A nanobody against a SnoaL-like domain-containing protein

The binder covers a mixed surface on a SnoaL-like domain-containing protein from Alphaproteobacteria, where an acidic helical stretch, hydrophobic side chains from the strands and a lysine-bearing loop come together. All structures and binding effects described here, however plausible, are computed rather than measured.

Target sequence: MACRGSRRGCSPPLAGQTTMPIELPTPIAAYVAANARLDVDGMLASFSADAVLRDNGTAFRGHAEIRRLLEEEVVAASAIFTPDSVRHEDGQVVVEGPAHGDFKGSPIRFTYRFTLGNDAIKAVEITA

Starting nanobody, 125 residues: QVQLVESGGGSVQAGGSLRLSCAASGSTSILKQMGWFRQAPGKEREGVAALRTKTGRTYYADSVKGRFTVSLDNAKNTVYLQMNSLKPEDTALYYCAAGTEPSFFLLEPEMYDYWGQGTQVTVSA

In silico complex, binder last:
Amino acid sequence: MACRGSRRGCSPPLAGQTTMPIELPTPIAAYVAANARLDVDGMLASFSADAVLRDNGTAFRGHAEIRRLLEEEVVAASAIFTPDSVRHEDGQVVVEGPAHGDFKGSPIRFTYRFTLGNDAIKAVEITA
Amino acid sequence: QVQLVESGGGSVQAGGSLRLSCAASGSTSILKQMGWFRQAPGKEREGVAALRTKTGRTYYADSVKGRFTVSLDNAKNTVYLQMNSLKPEDTALYYCAAGTEPSFFLLEPEMYDYWGQGTQVTVSA
Repeated sequence: MACRGSRRGCSPPLAGQTTMPIELPTPIAAYVAANARLDVDGMLASFSADAVLRDNGTAFRGHAEIRRLLEEEVVAASAIFTPDSVRHEDGQVVVEGPAHGDFKGSPIRFTYRFTLGNDAIKAVEITA
Repeated sequence: QVQLVESGGGSVQAGGSLRLSCAASGSTSILKQMGWFRQAPGKEREGVAALRTKTGRTYYADSVKGRFTVSLDNAKNTVYLQMNSLKPEDTALYYCAAGTEPSFFLLEPEMYDYWGQGTQVTVSA
């Protein structure tokens, strides 16, 4: 990273502005980092105890159900999500990017719509 | 190679029930997902219901939720579609399908490698 993260107070574009890392809120960044390691405990730690994950319309409520989804869908397919865009929309953090892994059609572009609270993921909706 | 044979189709009146069966044979241990698709005349083939063979997690089209149930008998390598509260719009040729790779789009036909010949379901008003 050439600069102080996402700031615009840096010196003139050095060797041009490279693709800057996506600036993600802390719990989302932690989830993404844990996913890159296929670390279920790390991914789960970013969720509040009463969090809701919606996967293509199906809701998984609380850590026990979310853990099962992460193990059975994400880790089982070695799916690693690499965000390439982030925006704030209607009180949500919308993160998009490809996921690569051992699944048919890899890579697939996913949209994650996060609702945050108390520095944790309170809800996320995952769609492709 | 895997072969899929559907059975159980037929004609019923609206509000009736049917149970479709799909027997899988051959190298069935490689199958990661199985599902039911349907095609009405003049329409695209669409996903109806599917499941992951390892975990049993099920997926349904919105149009059949609460009416149809997909299930798997691992001992018989047979997937079933229980269809209740049938409507005339459920009239279609129903296909069984099986896939050998994990997929996140279980109701999309392109995610499947093996297909049966189809069994006709006709629901009269």

Numbering is sequential along each chain and follows no antibody scheme. In the starting model, the binder's CDR2 faces the acidic patch. Binder Arg52 forms a salt bridge with target Glu73, binder Arg57 pairs with target Asp55 and Glu73, and binder Thr55 rests against target Glu72. In CDR3, binder Phe104 and Phe105 lie on the hydrophobic patch, while binder Glu101, Pro102, Met111 and Asp113 gather around target Lys104.

Each candidate carries one or more mutations in the binder and is compared with the parent sequence, meaning the best design up to that point.

1. Relative to the parent sequence, p.Arg52Tyr with p.Phe104Ile is predicted to strongly disfavor complex formation. In the parent, binder Arg52 supplies a positive charge to target Glu73, and binder Phe104 sits among target Glu73, Ala79, Phe103, Ile108 and Phe110. Tyrosine cannot form that salt bridge, and isoleucine lacks the broad face of an aromatic ring. Either loss could matter, but the candidate yields no reliable bound structure and the two cannot be separated. Neither mutation is kept.

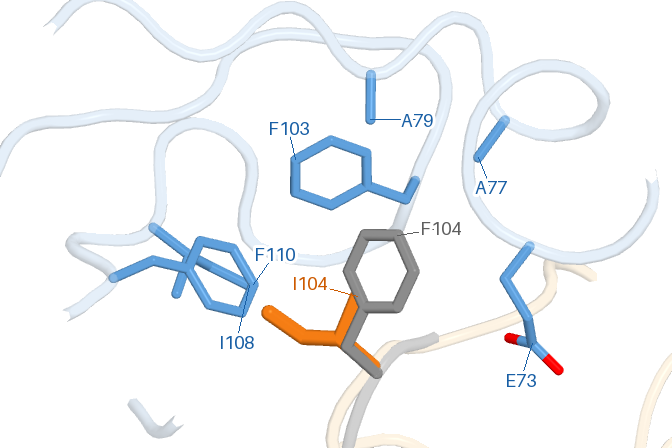
Close-up of p.Phe104Ile laid onto the parent's pose near target Phe103, Ile108 and Phe110, with the old side chain in gray, the new one in orange and target residues in blue. These views use one predicted model apiece and draw its polar contacts as dashes; the description keeps to bonds found in a majority of the models.

2. The variant combining p.Glu101Ser and p.Phe105Tyr is predicted to be affinity-enhancing. Binder Glu101, in CDR3, had packed against target Lys104 and formed a salt bridge with it, whereas serine only grazes the lysine. Binder Tyr105 covers target Ile108 and Ala128 as phenylalanine did, keeping the ring and adding a hydroxyl. These contacts do not explain the gain, and neither mutation can be credited alone, although the salt bridge is evidently dispensable in this combination. Both mutations enter the parent sequence.

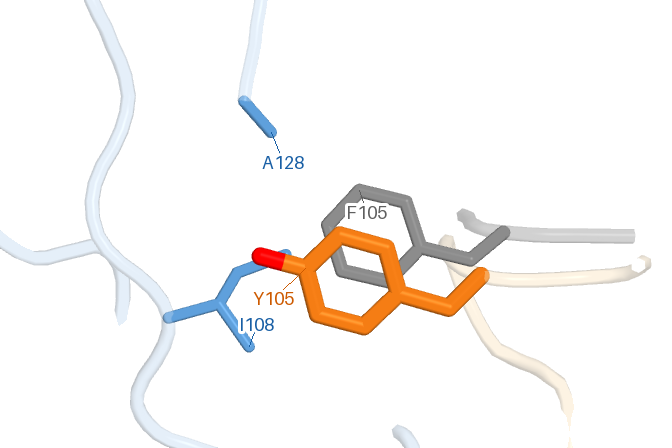
Close-up of p.Phe105Tyr with target Ile108 and Ala128.

3. For p.Ser103Leu, the predicted outcome is a large loss of affinity. Binder Ser103 lies between two interface residues of CDR3 and makes only glancing contact with target Phe103 and Lys104. Leucine packs against the lysine, and a backbone hydrogen bond appears between binder Met111 and that same residue. However, binder Phe104 loses contact with target Ala77, and binder Arg57 loses its hydrogen bond to the backbone of target Asp55. The larger side chain may gain its local contact by shifting the rest of the interface. Serine is retained.

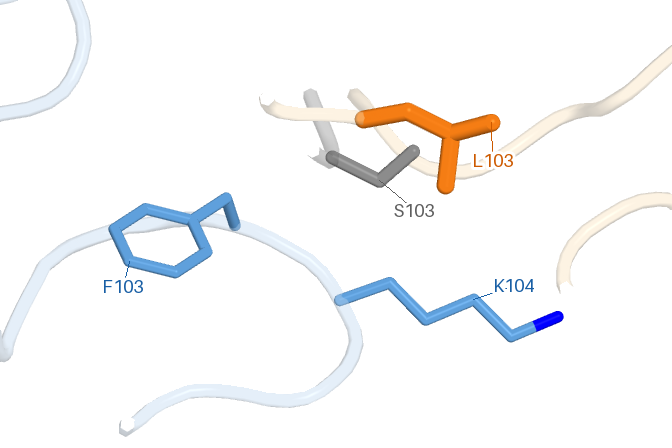
Close-up of p.Ser103Leu with target Phe103 and Lys104.

4. The model suggests that p.Ser103Asp leaves affinity for the target much lower than before. A carboxylate might seem a natural partner for nearby target Lys104, which binder Ser103 only brushes, but no dependable pose emerges to show such a pairing. Since both a hydrophobic and an acidic replacement fare badly, the loop may need serine's small size or the local conformation it allows. The parent is unchanged.

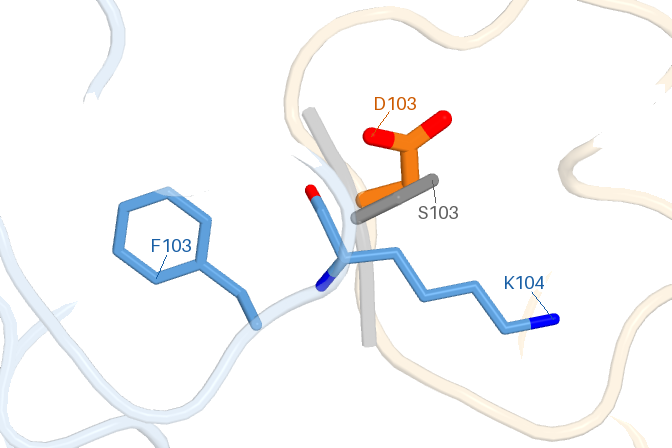
Close-up of p.Ser103Asp with target Phe103 and Lys104.

5. On computational assessment, p.Met111Gln seems to hurt binding. Binder Met111, in CDR3, lies against target Lys104, while the similarly sized but polar glutamine hardly reaches it. New contacts from binder Lys54 to target Glu72, a salt bridge, and from binder Ser101 to target Lys104 do not compensate. A likely interpretation is that the lysine's hydrocarbon stem benefits from a nonpolar neighbor. Methionine stays.

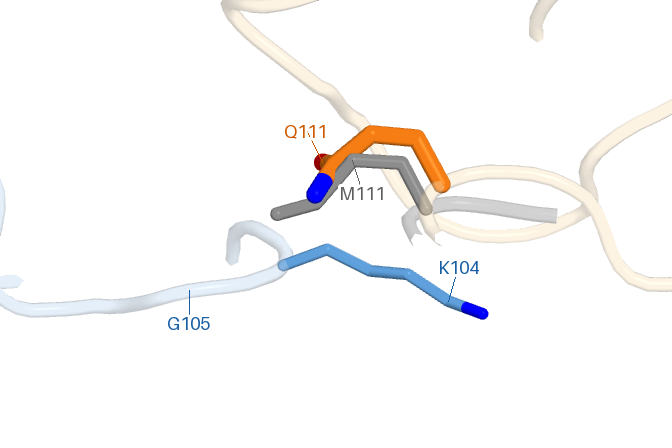
Close-up of p.Met111Gln with target Lys104 and Gly105.

6. The predicted affinity of the p.Ser101Phe variant, set against the parent sequence, comes out far behind. Binder Ser101 makes light contact with target Lys104, and with phenylalanine in its place the complex cannot be modelled with confidence. The position has accommodated both glutamate and serine, so a rigid, hydrophobic ring may be a poor fit where polar side chains are accepted. The mutation is discarded.

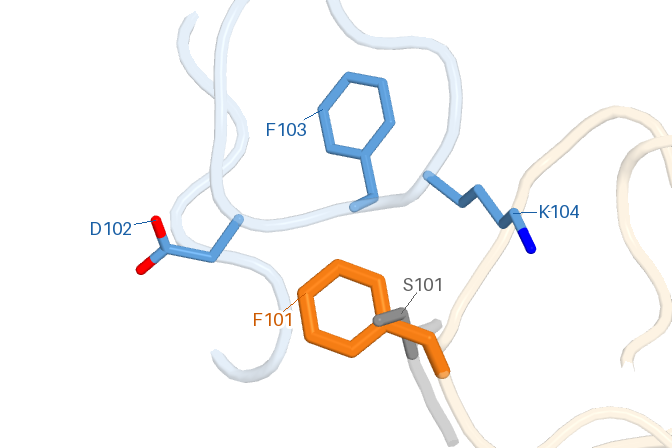
Close-up of p.Ser101Phe with target Asp102, Phe103 and Lys104.

7. Relative to the parent sequence, p.Arg57Tyr seems in the model to disfavor complex formation by a wide margin. Binder Arg57 forms salt bridges with target Asp55 and Glu73, hydrogen bonds to the backbone of the former, and lies against target Phe60. Tyrosine keeps the Phe60 contact and reaches target Arg68 and Leu69, but gives up those polar interactions. Elsewhere, binder Tyr59 engages target Asp55 and Thr58, binder Lys54 pairs with target Glu72, and binder Phe104 loses target Ile108. The new contacts apparently cannot replace a positive charge set between acidic residues. Arginine is retained.

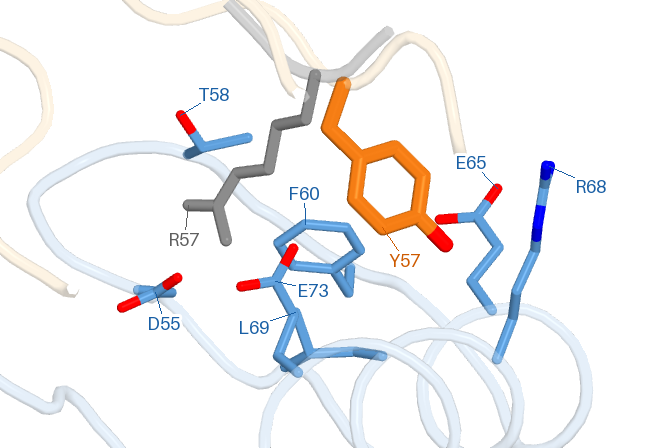
Close-up of p.Arg57Tyr with target Asp55, Phe60, Arg68, Leu69 and Glu73.

8. Variant p.Ser103Phe is predicted to be strongly affinity-lowering. Serine's slight contact with target Phe103 and Lys104 could suggest room for an aromatic ring, yet no trustworthy complex is obtained. Leucine, aspartate and phenylalanine differ in chemistry but are all larger than serine, which supports a size or conformational restriction at this binder position. The parent keeps Ser103.

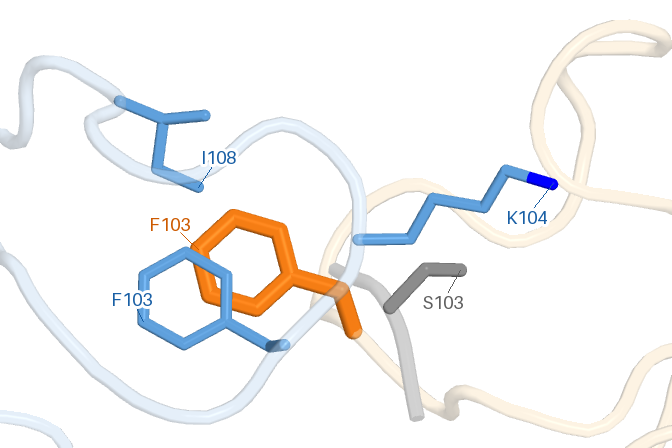
Close-up of p.Ser103Phe laid onto the parent's pose near target Phe103, Lys104 and Ile108.

9. For p.Phe104Met, the calculation points to a large loss of affinity. In the parent, binder Phe104 nests among target Ala77, Ala79, Phe103, Ile108 and Phe110. Methionine is also hydrophobic, but it is flexible and has no ring, and the candidate lacks a well-defined binding mode. This single mutation suggests that hydrophobicity is not enough, and that the site rewards a flat, rigid side chain next to the target's own aromatic residues. Phenylalanine stays.

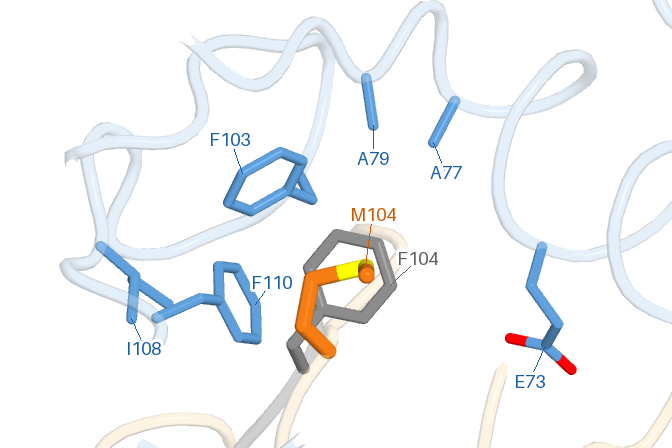
Close-up of p.Phe104Met with target Ala77, Ala79, Phe103, Ile108 and Phe110.

10. The model suggests that p.Pro102Val together with p.Phe104Ser leaves affinity far lower than before. Binder Pro102 makes a backbone-to-backbone hydrogen bond with target Lys104, and binder Phe104 occupies the hydrophobic patch. The variant's placement is too uncertain for new contacts to be assigned. A small, polar serine would leave the patch largely uncovered and could account for the result, so little can be concluded about valine. Neither mutation is carried forward.

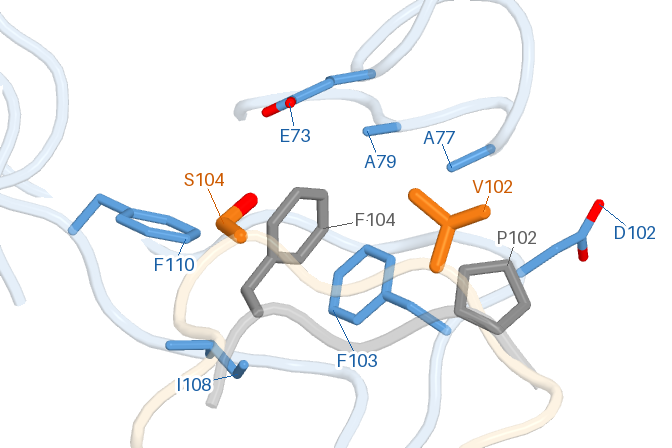
Close-up of p.Pro102Val and p.Phe104Ser with target Ala77, Asp102, Phe103, Ile108 and Phe110.

11. On computational assessment, p.Thr55Arg with p.Phe104Leu seems to hurt binding severely. Binder Thr55 rests on target Glu72, so an arginine could in principle add a salt bridge, but no credible pose is available to show one. Leucine meanwhile removes the ring that binder Phe104 presents to target Phe103 and Phe110. The result is consistent with a need for that ring, although the arginine may also contribute. The parent stands.

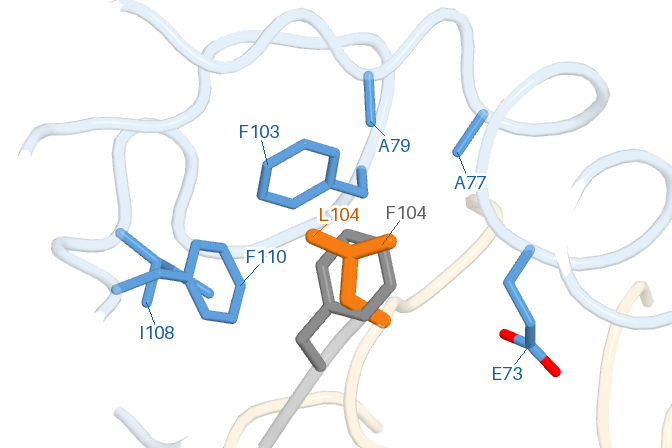
Close-up of p.Phe104Leu with target Ala77, Ala79, Phe103, Ile108 and Phe110.

12. The predicted affinity of the p.Pro102Leu variant, set against the parent sequence, comes out ahead. Leucine preserves the backbone hydrogen bond between binder position 102 and target Lys104, and adds packing against target Ala76 and Ala77 in the helix. The small alanine side chains probably leave a nonpolar surface that leucine can reach and the compact proline cannot. Leu102 joins the parent sequence.

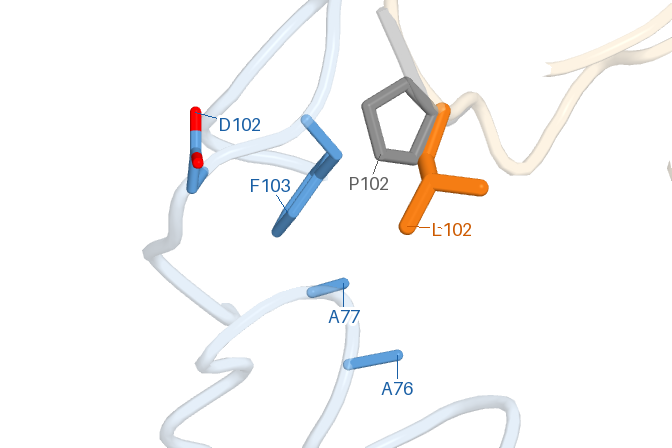
Close-up of p.Pro102Leu with target Ala76, Ala77, Asp102 and Phe103.

13. Relative to the parent sequence, p.Phe104Leu with p.Tyr105Phe is expected to markedly disfavor complex formation. Binder Leu104 still meets target Phe103 and Phe110, but loses the contacts phenylalanine made with target Ala77 and Ile108. The reversion at binder position 105 preserves packing on target Ile108 and Ala128. Binder Leu102 gains contact with target Phe103, while binder Arg57 loses its hydrogen bond to the backbone of target Asp55. Incomplete filling of the patch by Leu104 is the likelier cause, though the mutations are not tested separately. Both are dropped.

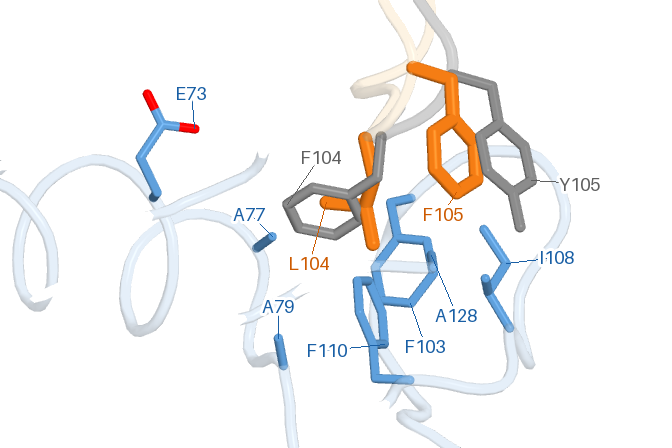
Close-up of p.Phe104Leu and p.Tyr105Phe with target Ala77, Phe103, Ile108, Phe110 and Ala128.

14. Variant p.Leu102Phe is predicted to be affinity-enhancing. The binder's new ring gives up leucine's contact with target Ala76, keeps target Ala77, and extends to target Glu73 and Phe103. The backbone hydrogen bond to target Lys104 persists. Phenylalanine appears to span the space between the target's helix and loop better than leucine does, while offering an aromatic partner to target Phe103. It is adopted into the parent sequence.

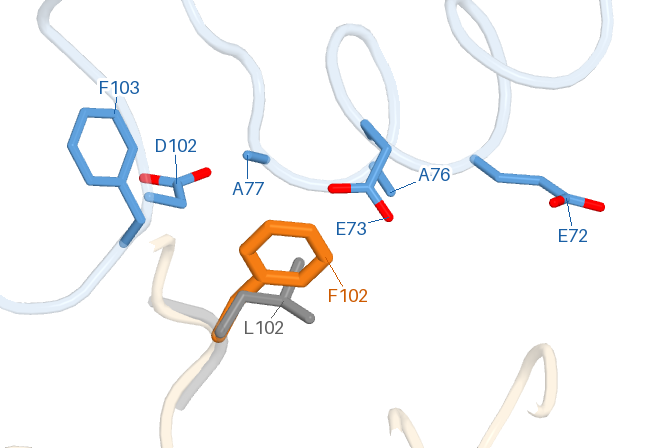
Close-up of p.Leu102Phe with target Glu73, Ala76, Ala77 and Phe103.

15. For p.Phe102His combined with p.Asp113Ile, the predicted outcome is a large loss of affinity. The smaller, more polar binder His102 keeps target Ala77, Phe103 and the backbone hydrogen bond, but no longer reaches target Glu73. Binder Ile113 forfeits aspartate's salt bridge with target Lys104 and makes no stable contact in its place. Binder Ser101 and Glu110 also lose their contacts with that lysine, and binder Arg57 no longer packs against target Glu73. Poorer packing and the missing charge may both contribute, and neither mutation is kept.

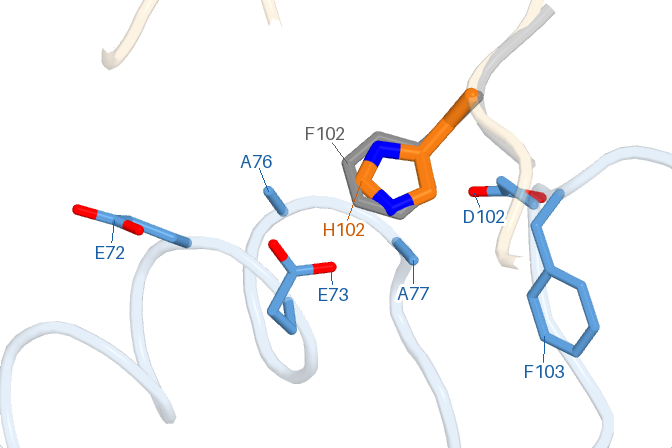
Close-up of p.Phe102His with target Glu73, Ala76, Ala77 and Phe103.

The best design overall is candidate 14, which differs from the start by p.Glu101Ser, p.Pro102Phe and p.Phe105Tyr. Its interface is modelled with confidence, and its predicted binding is far better than that of the starting nanobody.

Final sequence: QVQLVESGGGSVQAGGSLRLSCAASGSTSILKQMGWFRQAPGKEREGVAALRTKTGRTYYADSVKGRFTVSLDNAKNTVYLQMNSLKPEDTALYYCAAGTSFSFYLLEPEMYDYWGQGTQVTVSA

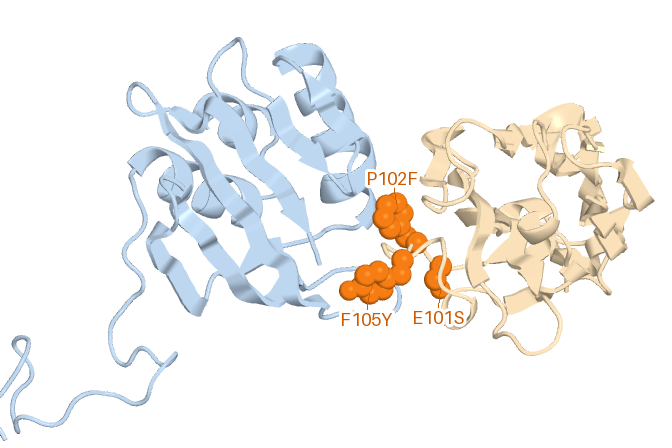
The whole final complex, with the target in pale blue, the binder in pale orange and the side chains that differ from the start as orange spheres.

On the target's hydrophobic patch, the predictions favor a cluster of aromatic CDR3 side chains. Binder Phe104 covers target Ala77, Phe103, Ile108 and Phe110, and every candidate that replaces it fares much worse, though only methionine is tested alone. At binder position 102, phenylalanine is preferred to leucine and leucine to proline, with the backbone hydrogen bond to target Lys104 present throughout. Binder Tyr105 covers target Ile108 and Ala128, but the benefit of its hydroxyl is not isolated.

Against the acidic patch, the predictions favor positive charge in CDR2. The evidence is clearest for binder Arg57, which bridges target Asp55 and Glu73. Binder Arg52 and Tyr59 also engage that glutamate in the final model. Around target Lys104, the favored arrangement combines nonpolar packing from binder Met111 with a salt bridge from binder Asp113, although the aspartate is never changed alone.

The predictions argue against enlarging binder Ser103, placing a bulky ring at binder position 101, or making binder position 111 polar. They also discourage trading the ring of binder Phe104 or the charge of binder Arg57 for other chemistry, even when new contacts appear nearby.